Reading a thioredoxin interface through nanobody mutations

The target is thioredoxin from Bacillota: MIKIYNKDTNFEEEIKEGKVIVDFFATWCGPCRMISNVLEEISKEQEDIKILKIDVDEYDELAYKFQVMSIPTLVFYKDGKIINKKVGFCNKKELLGYFN

The starting binder is a nanobody (VHH): QVQLQESGGGLVQAGGSLRLSCAASGRISSLNRTGWYRQAPGKEREFVATIYRYGLTHYADSVKGRFTISRDNAKNTVYLQMNSLKPEDTAVYYCAARERRSSGGGIGVSEIDYWGQGTQVTVSS

The predicted pose of the binder on its target:
């Protein structure tokens, strides 16, 4: 399941339980579009993984909180705790491996 | 109110370098990003580079690898280091800043809240 962060989204509720990938992106970012394709594949194959996409141009306070210095930046949550962080493109196998 | 003042423009030969400076004053804590746009004669103003208050940078494809944007927070100044300059880089360069907002995005000129007066960069062949 892929969800686009918006003004009605409660971030803390979204990352509270299970496996969540938070994807910091911008619409002008080529590698971000490549990661988006990988994330779409994962959402079809892995029903236990939630994806939350955050546009850094629209939600700069969250980008500030996570010190996003480069995009794409992926933050891996498990049961409300950050377990990994990846900056830049990676393929599906590598991406799923960050939950181990 | 934020005031932006550019400096560092001039005439340079192709392959050369220039560093532009943009000094900001006023309520600068309200800014989300500060960057550079340019306008060549007869063309529309176009995005060059920007730096976000938390350090993220973004560049137009035409300048990647040649231009570097940076910031000195103590001086409230943003720099654009322009290397390997080409005649097509000839333009008036504008410092531009955007306030923090809860919505809206992108790098289009309509997203900019404050503009400097511009500084001419001329690259001779």
């Amino acid at each position: 399941m892929i969800k686009i962060y918006n003004k009605d989204t409660n971030f803390e509720e979204e990352i509270k339980e299970g496996k969540v990938i938070v994807d910091f992106f911008a619409t002008w970012c080529g590698p971000c579009r490549m990661i988006s394709n990988v994330l779409e594949e994962i959402s079809k194959e892995q029903e236990d993984i939630k994806i939350l996409k955050i546009d850094v141009d629209e939600y700069d306070e969250l980008a500030y909180k996570f010190q996003v210095m480069s995009i794409p930046t992926l933050v891996f949550y498990k049961d409300g705790k950050i377990i990994n962080k990846k900056v830049g493109f990676c393929n599906k196998k590598e991406l799923l491996g960050y939950f181990n | 109110q934020v005031q932006l003042q550019e400096s560092g423009g001039g005439l340079v030969q192709a392959g050369g370098s220039l560093r532009l400076s943009c000094a900001a004053s006023g309520r600068i804590s309200s800014l989300n990003r500060t960057g550079w746009y340019r306008q060549a004669p007869g063309k529309e103003r176009e995005f060059v580079a920007t730096i976000y208050r938390y350090g993220l940078t973004h560049y137009a494809d035409s300048v990647k690898g040649r231009f570097t944007i940076s910031r000195d927070n103590a001086k409230n100044t943003v720099y654009l280091q322009m290397n390997s300059l080409k005649p097509e880089d000839t333009a008036v360069y504008y410092c531009a800043a955007r306030e923090r907002r809860s919505s809206g995005g992108g790098i289009g000129v309509s997203e900019i809240d404050y503009w400097g007066q511009g500084t001419q960069v001329t690259v001779s062949s």

The target site includes a loop carrying T27, W28 and C29, an acidic stretch made of D57, E58, D60 and E61, and a largely nonpolar surface around V56, Y64 and V68 through I71. Numbering is sequential along each chain and follows no antibody scheme.

All structures here are computed, so every effect on binding is a prediction rather than a measurement. Each variant is made from, and compared with, the best design so far, called the reference. The first reference is the starting nanobody, which has no reliable placement on the target.

Q: What does R53K, in the binder's CDR2, do?

A: Predicted binding stays about the same. The mutation keeps the positive charge, and neither version docks convincingly, so there are no contacts to compare.

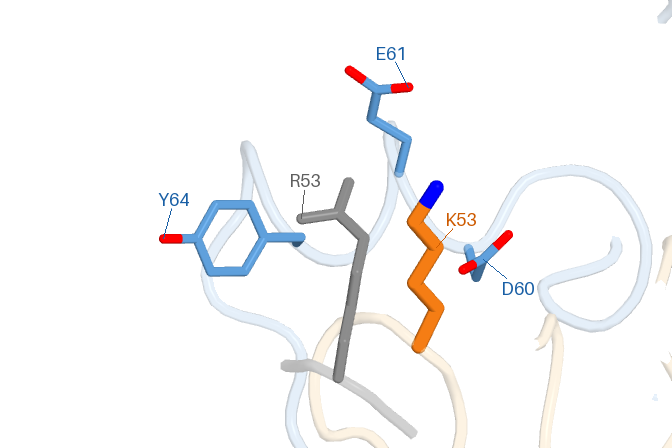
R53K near target D60, E61 and Y64, with the old side chain gray, the new one orange and target residues blue. Here and below, any dashes link polar atoms that lie close in one sampled model; some don't hold up in repeat predictions, and the text doesn't count them.

Q: How does N32R in CDR1 fare?

A: It makes little difference to predicted binding. Although the site is acidic, this added positive charge leaves the nanobody's placement uncertain.

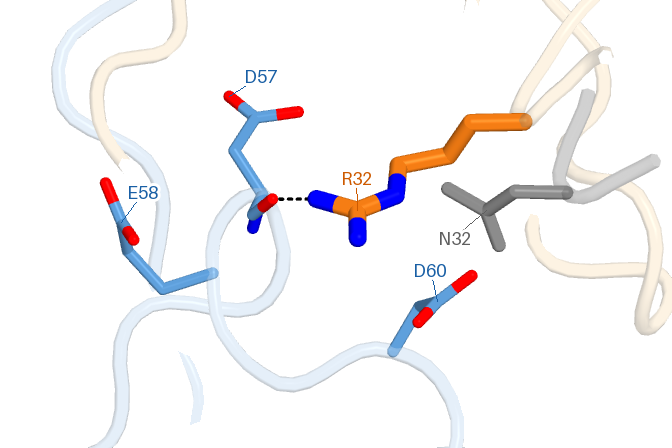
N32R with target D57, E58 and D60.

Q: What follows from Y52D in CDR2?

A: It is predicted to impair binding. A carboxylate might be unwelcome near an acidic site, but neither design offers dependable contacts to confirm that.

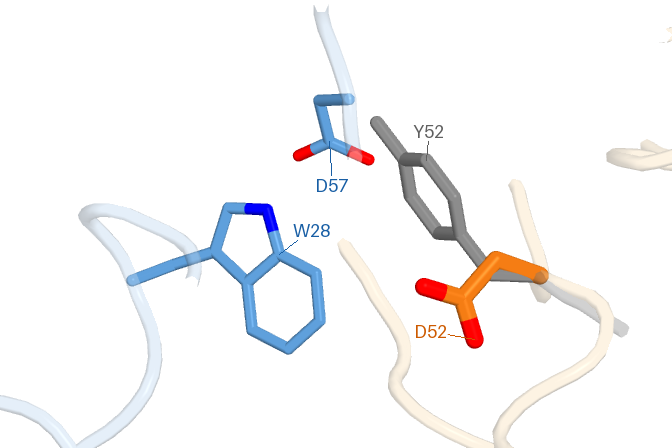
Y52D, binders superposed, with target W28 and D57.

Q: And Y52F, at the same position?

A: This is predicted to improve binding greatly, and the variant becomes the reference. The nanobody now has a well-defined pose, with its F52 against target W28, V56 and D57. Only a hydroxyl has been removed, which suggests that this spot suits an aromatic ring without a polar tip.

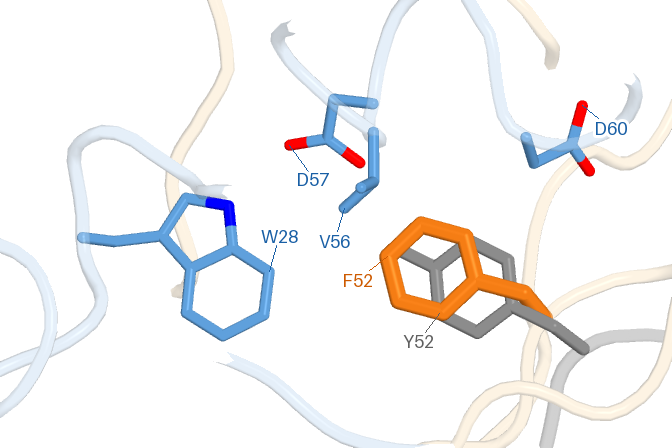
Y52F with target W28, V56, D57 and D60.

Q: With F52 in place, what does H58L in CDR2 do?

A: The mutation impairs predicted binding. Histidine lies against target W28, C29 and I71, whereas leucine misses C29. Hydrogen bonds also disappear between binder N32 and target D57, and between the binder's G105 backbone and target T27. A flat ring may fit here better than a branched chain.

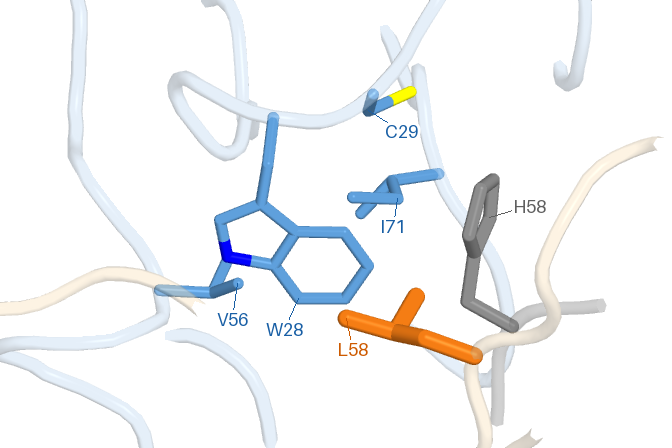
H58L with target W28, C29, V56 and I71.

Q: What comes of Y54K in CDR2?

A: It is predicted to impair binding severely. The tyrosine rests on target D60, E61 and Y64, and with lysine the complex is no longer credibly placed. Complementary charge apparently cannot replace the ring's packing, even beside acidic residues.

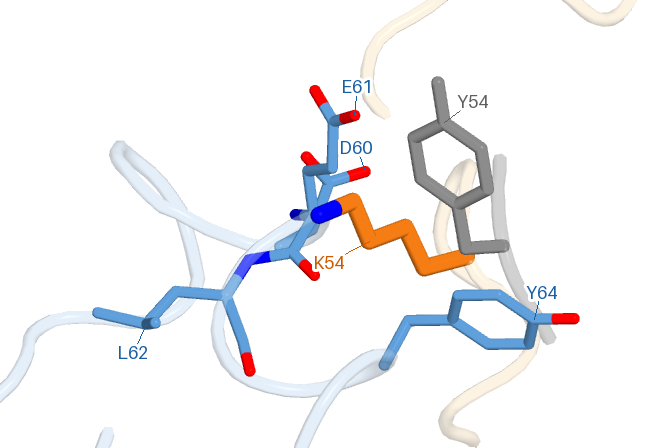
Y54K, binders superposed, with target D60, E61, L62 and Y64.

Q: How does R33Y in CDR1 compare?

A: Predicted binding is greatly impaired. Binder R33 both packs against target W28 and forms a salt bridge with target D57. Tyrosine cannot supply that charge, which may be why the variant finds no settled pose.

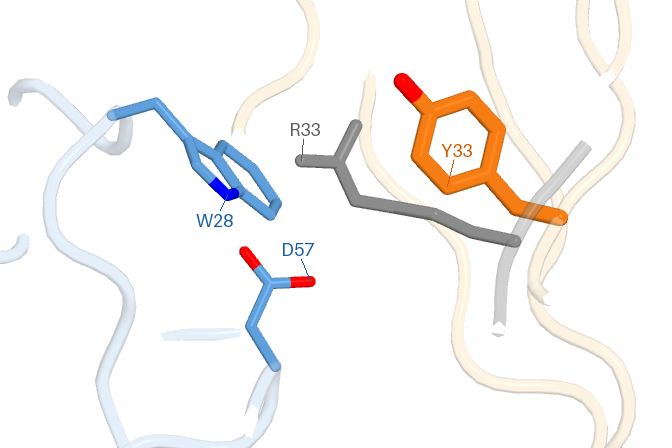
R33Y with target W28 and D57.

Q: What happens with L56Y in CDR2?

A: A large impairment of binding is predicted. The leucine nestles among target V56, V68, M69, S70 and I71, while the tyrosine variant has no trustworthy placement. A larger, polar-tipped ring is probably a poor match for this mostly hydrophobic patch.

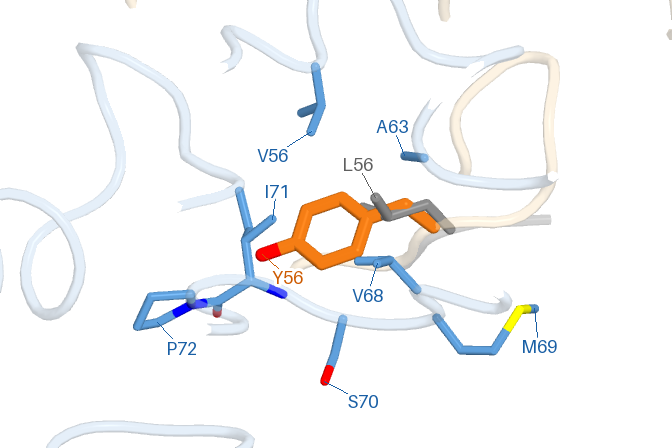
L56Y, binders superposed, with target V56, A63 and V68 through P72.

Q: What is the effect of N32A?

A: Predicted binding is essentially unchanged, so the reference stands. Alanine gives up the hydrogen bond to target D57 and only grazes target D60. Binder R98 loses its salt bridge to target D57 and binder G105 its bond to target T27, but binder R53 gains a salt bridge to target D60, perhaps compensating.

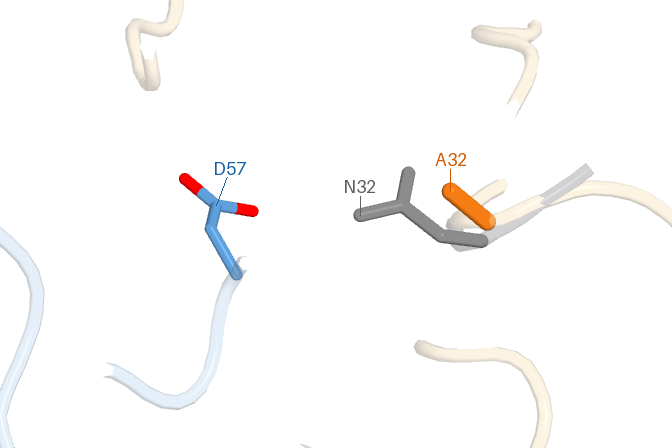
N32A with target D57.

Q: What about N32Y?

A: This mutation is predicted to impair binding. Tyrosine hydrogen-bonds to the backbone of target V56 and D57 and leans on target D57 and D60, but binder R33 comes off target W28. The bulky ring may gain its contacts at its neighbor's expense.

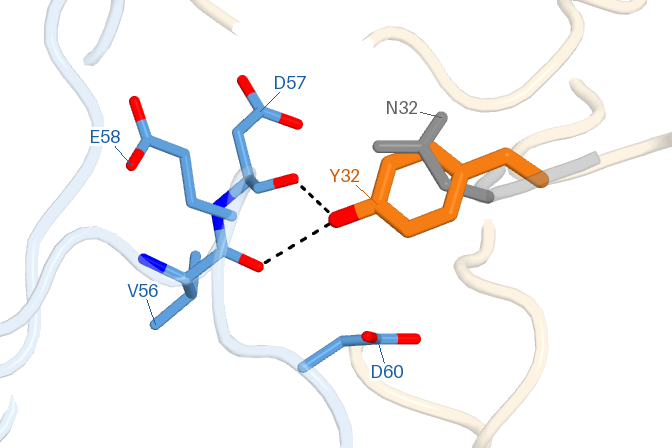
N32Y with target V56, D57, E58 and D60.

Q: How does Y54F turn out?

A: Predicted binding holds roughly level, and the reference keeps Y54. Phenylalanine covers the same target residues, D60, E61 and Y64, so the hydroxyl seems to contribute little.

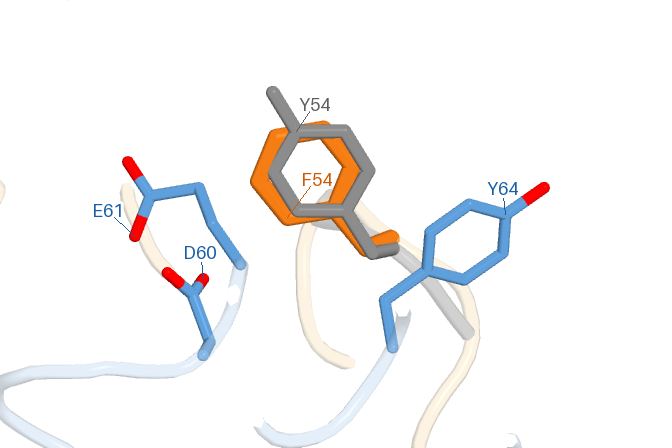
Y54F with target D60, E61 and Y64.

Q: And Y54N?

A: Asparagine is predicted to impair binding sharply. The ring's packing against target D60, E61 and Y64 gives way to an uncertain pose. A short polar amide presumably offers too little surface here.

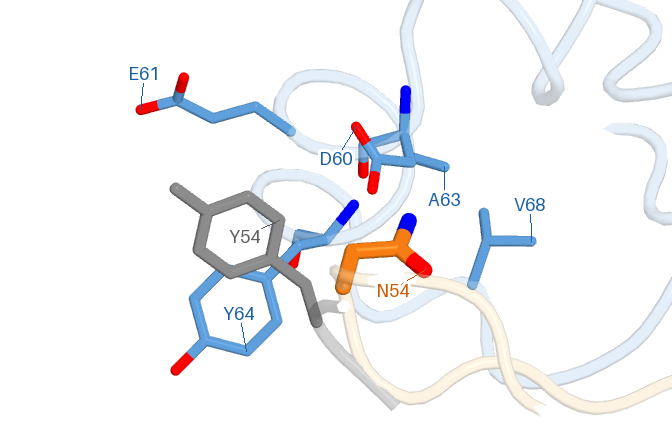
Y54N, binders superposed, with target D60, E61, A63, Y64 and V68.

Q: What does G104L in CDR3 do?

A: It has little net effect on predicted binding and is not kept. Glycine just brushes target E58, whereas leucine sits on target V56, V68, M69 and S70 in a different pose. Binder L56 covers that patch in the reference, so these contacts look like an alternative arrangement rather than an addition.

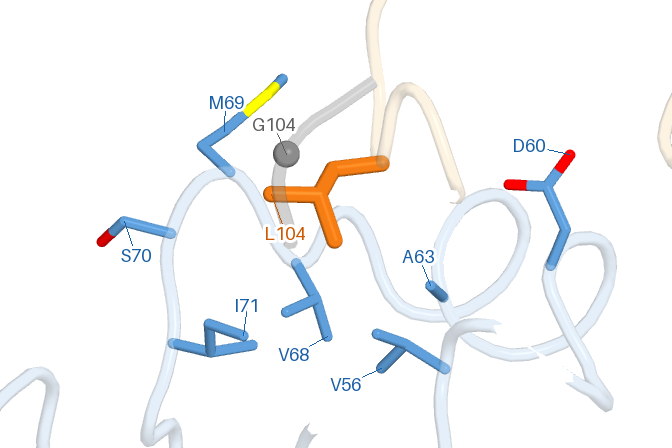
G104L, binders superposed, with target V56, D60, A63 and V68 through I71.

Q: How does Y54H fare?

A: Histidine impairs predicted binding, though less than lysine or asparagine does. No dependable pose replaces the one with tyrosine on target D60, E61 and Y64. A smaller, more polar ring may be only a partial substitute.

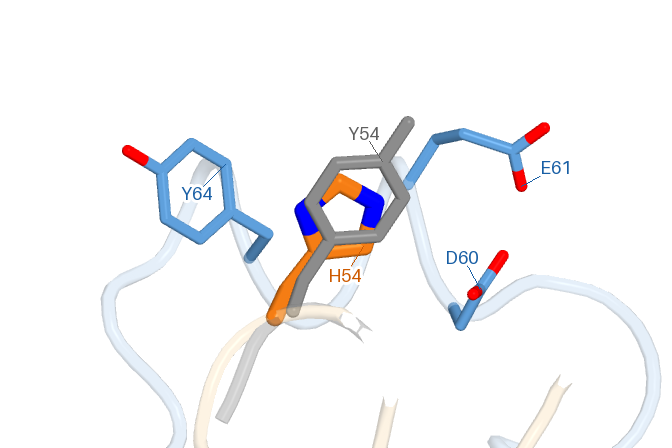
Y54H with target D60, E61 and Y64.

Q: What follows from R33H?

A: It is predicted to impair binding heavily, and the docking becomes unreliable. Histidine is shorter than arginine and mostly neutral, so, like tyrosine, it probably cannot combine packing on target W28 with a salt bridge to target D57.

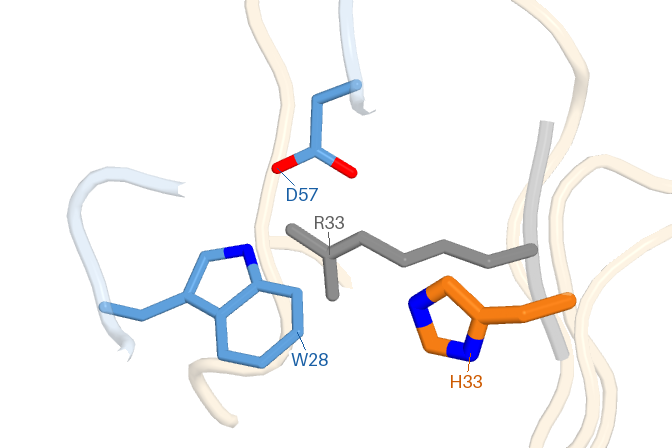
R33H with target W28 and D57.

Q: What happens with G105V in CDR3?

A: Predicted binding is impaired. Glycine's backbone hydrogen-bonds to target T27, while valine lies against target A63, V68 and M69 instead. Binder N32 and R98 lose their bonds to target D57, and binder R33 leaves target W28. The new hydrophobic contact apparently does not repay this rearrangement.

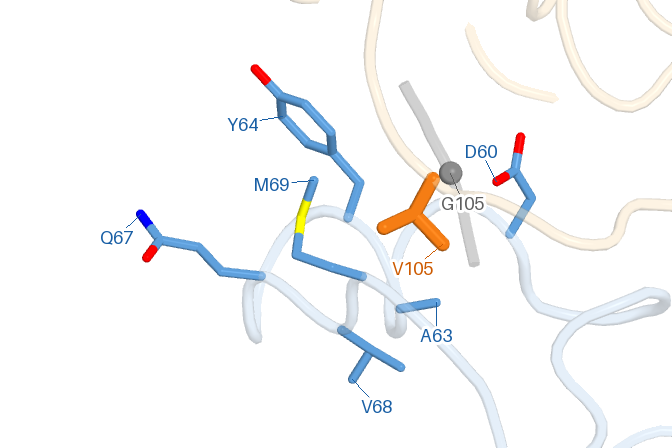
G105V, binders superposed, with target D60, A63, Y64, Q67, V68 and M69.

Q: What is the effect of H58Y?

A: A large improvement in binding is predicted, and this variant, which retains F52, becomes the reference. Tyrosine touches target W28, C29 and I71 just as histidine does, so the contact partners alone do not explain the gain. Its larger ring may cover them more fully, consistent with leucine's poorer showing.

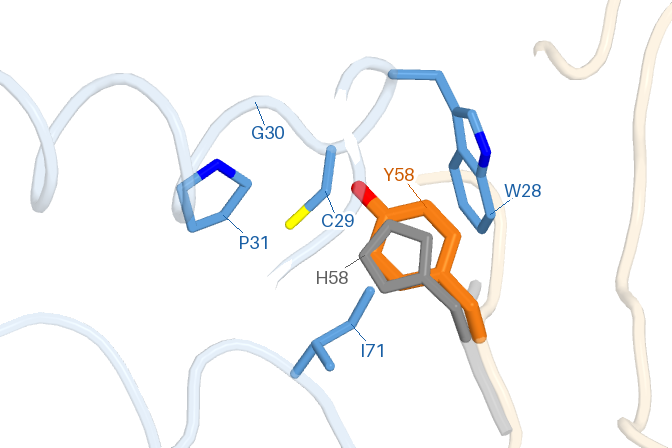
H58Y with target W28, C29, G30, P31 and I71.

Q: With F52 and Y58 in the binder, what does N32L do?

A: It is predicted to improve binding and is carried forward. Asparagine's hydrogen bonds to the backbone and side chain of target D57 give way to leucine packing against target D57 and D60, and binder R98 loses its salt bridge to target D57. A medium-sized nonpolar chain may fit along these residues' carbon atoms, reaching further than alanine without tyrosine's bulk, although those were tried in an earlier reference.

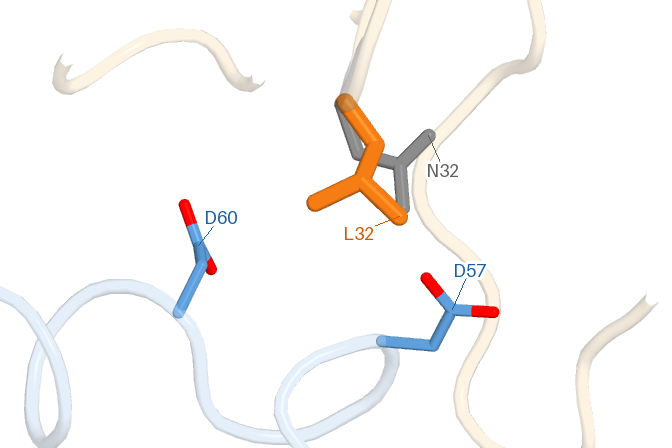
N32L with target D57 and D60.

The best design overall is N32L/Y52F/H58Y, with a confidently modeled interface and predicted binding far better than at the start. Its sequence is: QVQLQESGGGLVQAGGSLRLSCAASGRISSLLRTGWYRQAPGKEREFVATIFRYGLTYYADSVKGRFTISRDNAKNTVYLQMNSLKPEDTAVYYCAARERRSSGGGIGVSEIDYWGQGTQVTVSS

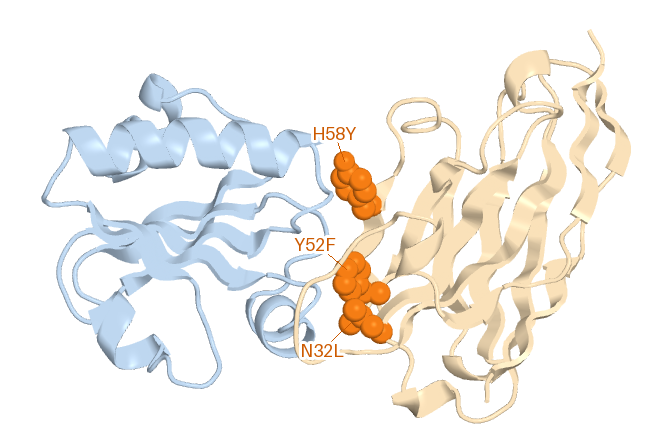
The final complex, with the target pale blue, the binder pale orange and the side chains of N32L/Y52F/H58Y as orange spheres.

For this target, the predictions favor a binder that surrounds target W28, here with R33, F52, Y58 and I107. The largest gains come from phenylalanine at binder position 52 and tyrosine at 58. Binder position 33 does best with arginine, which also pairs with target D57, and position 54 with tyrosine or phenylalanine. Leucine suits binder position 32, beside the acidic stretch, and position 56, on the nonpolar patch.

Polar contacts complete the modeled interface. Binder R53 forms salt bridges with target D60 and E61, and binder R100 with target D60, while the backbones of binder T57, G104 and G105 hydrogen-bond to target M69, E58 and T27, respectively.

On the binder, the predictions argue against tyrosine or histidine at 33, aspartate or tyrosine at 52, and lysine, asparagine or histidine at 54. They also disfavor tyrosine at 32 or 56, leucine at 58 and valine at 105. Even on this acidic surface, they favor keeping a well-packed ring over trading it for charge, and new contacts tend not to help when they pull binder R33 away from target W28.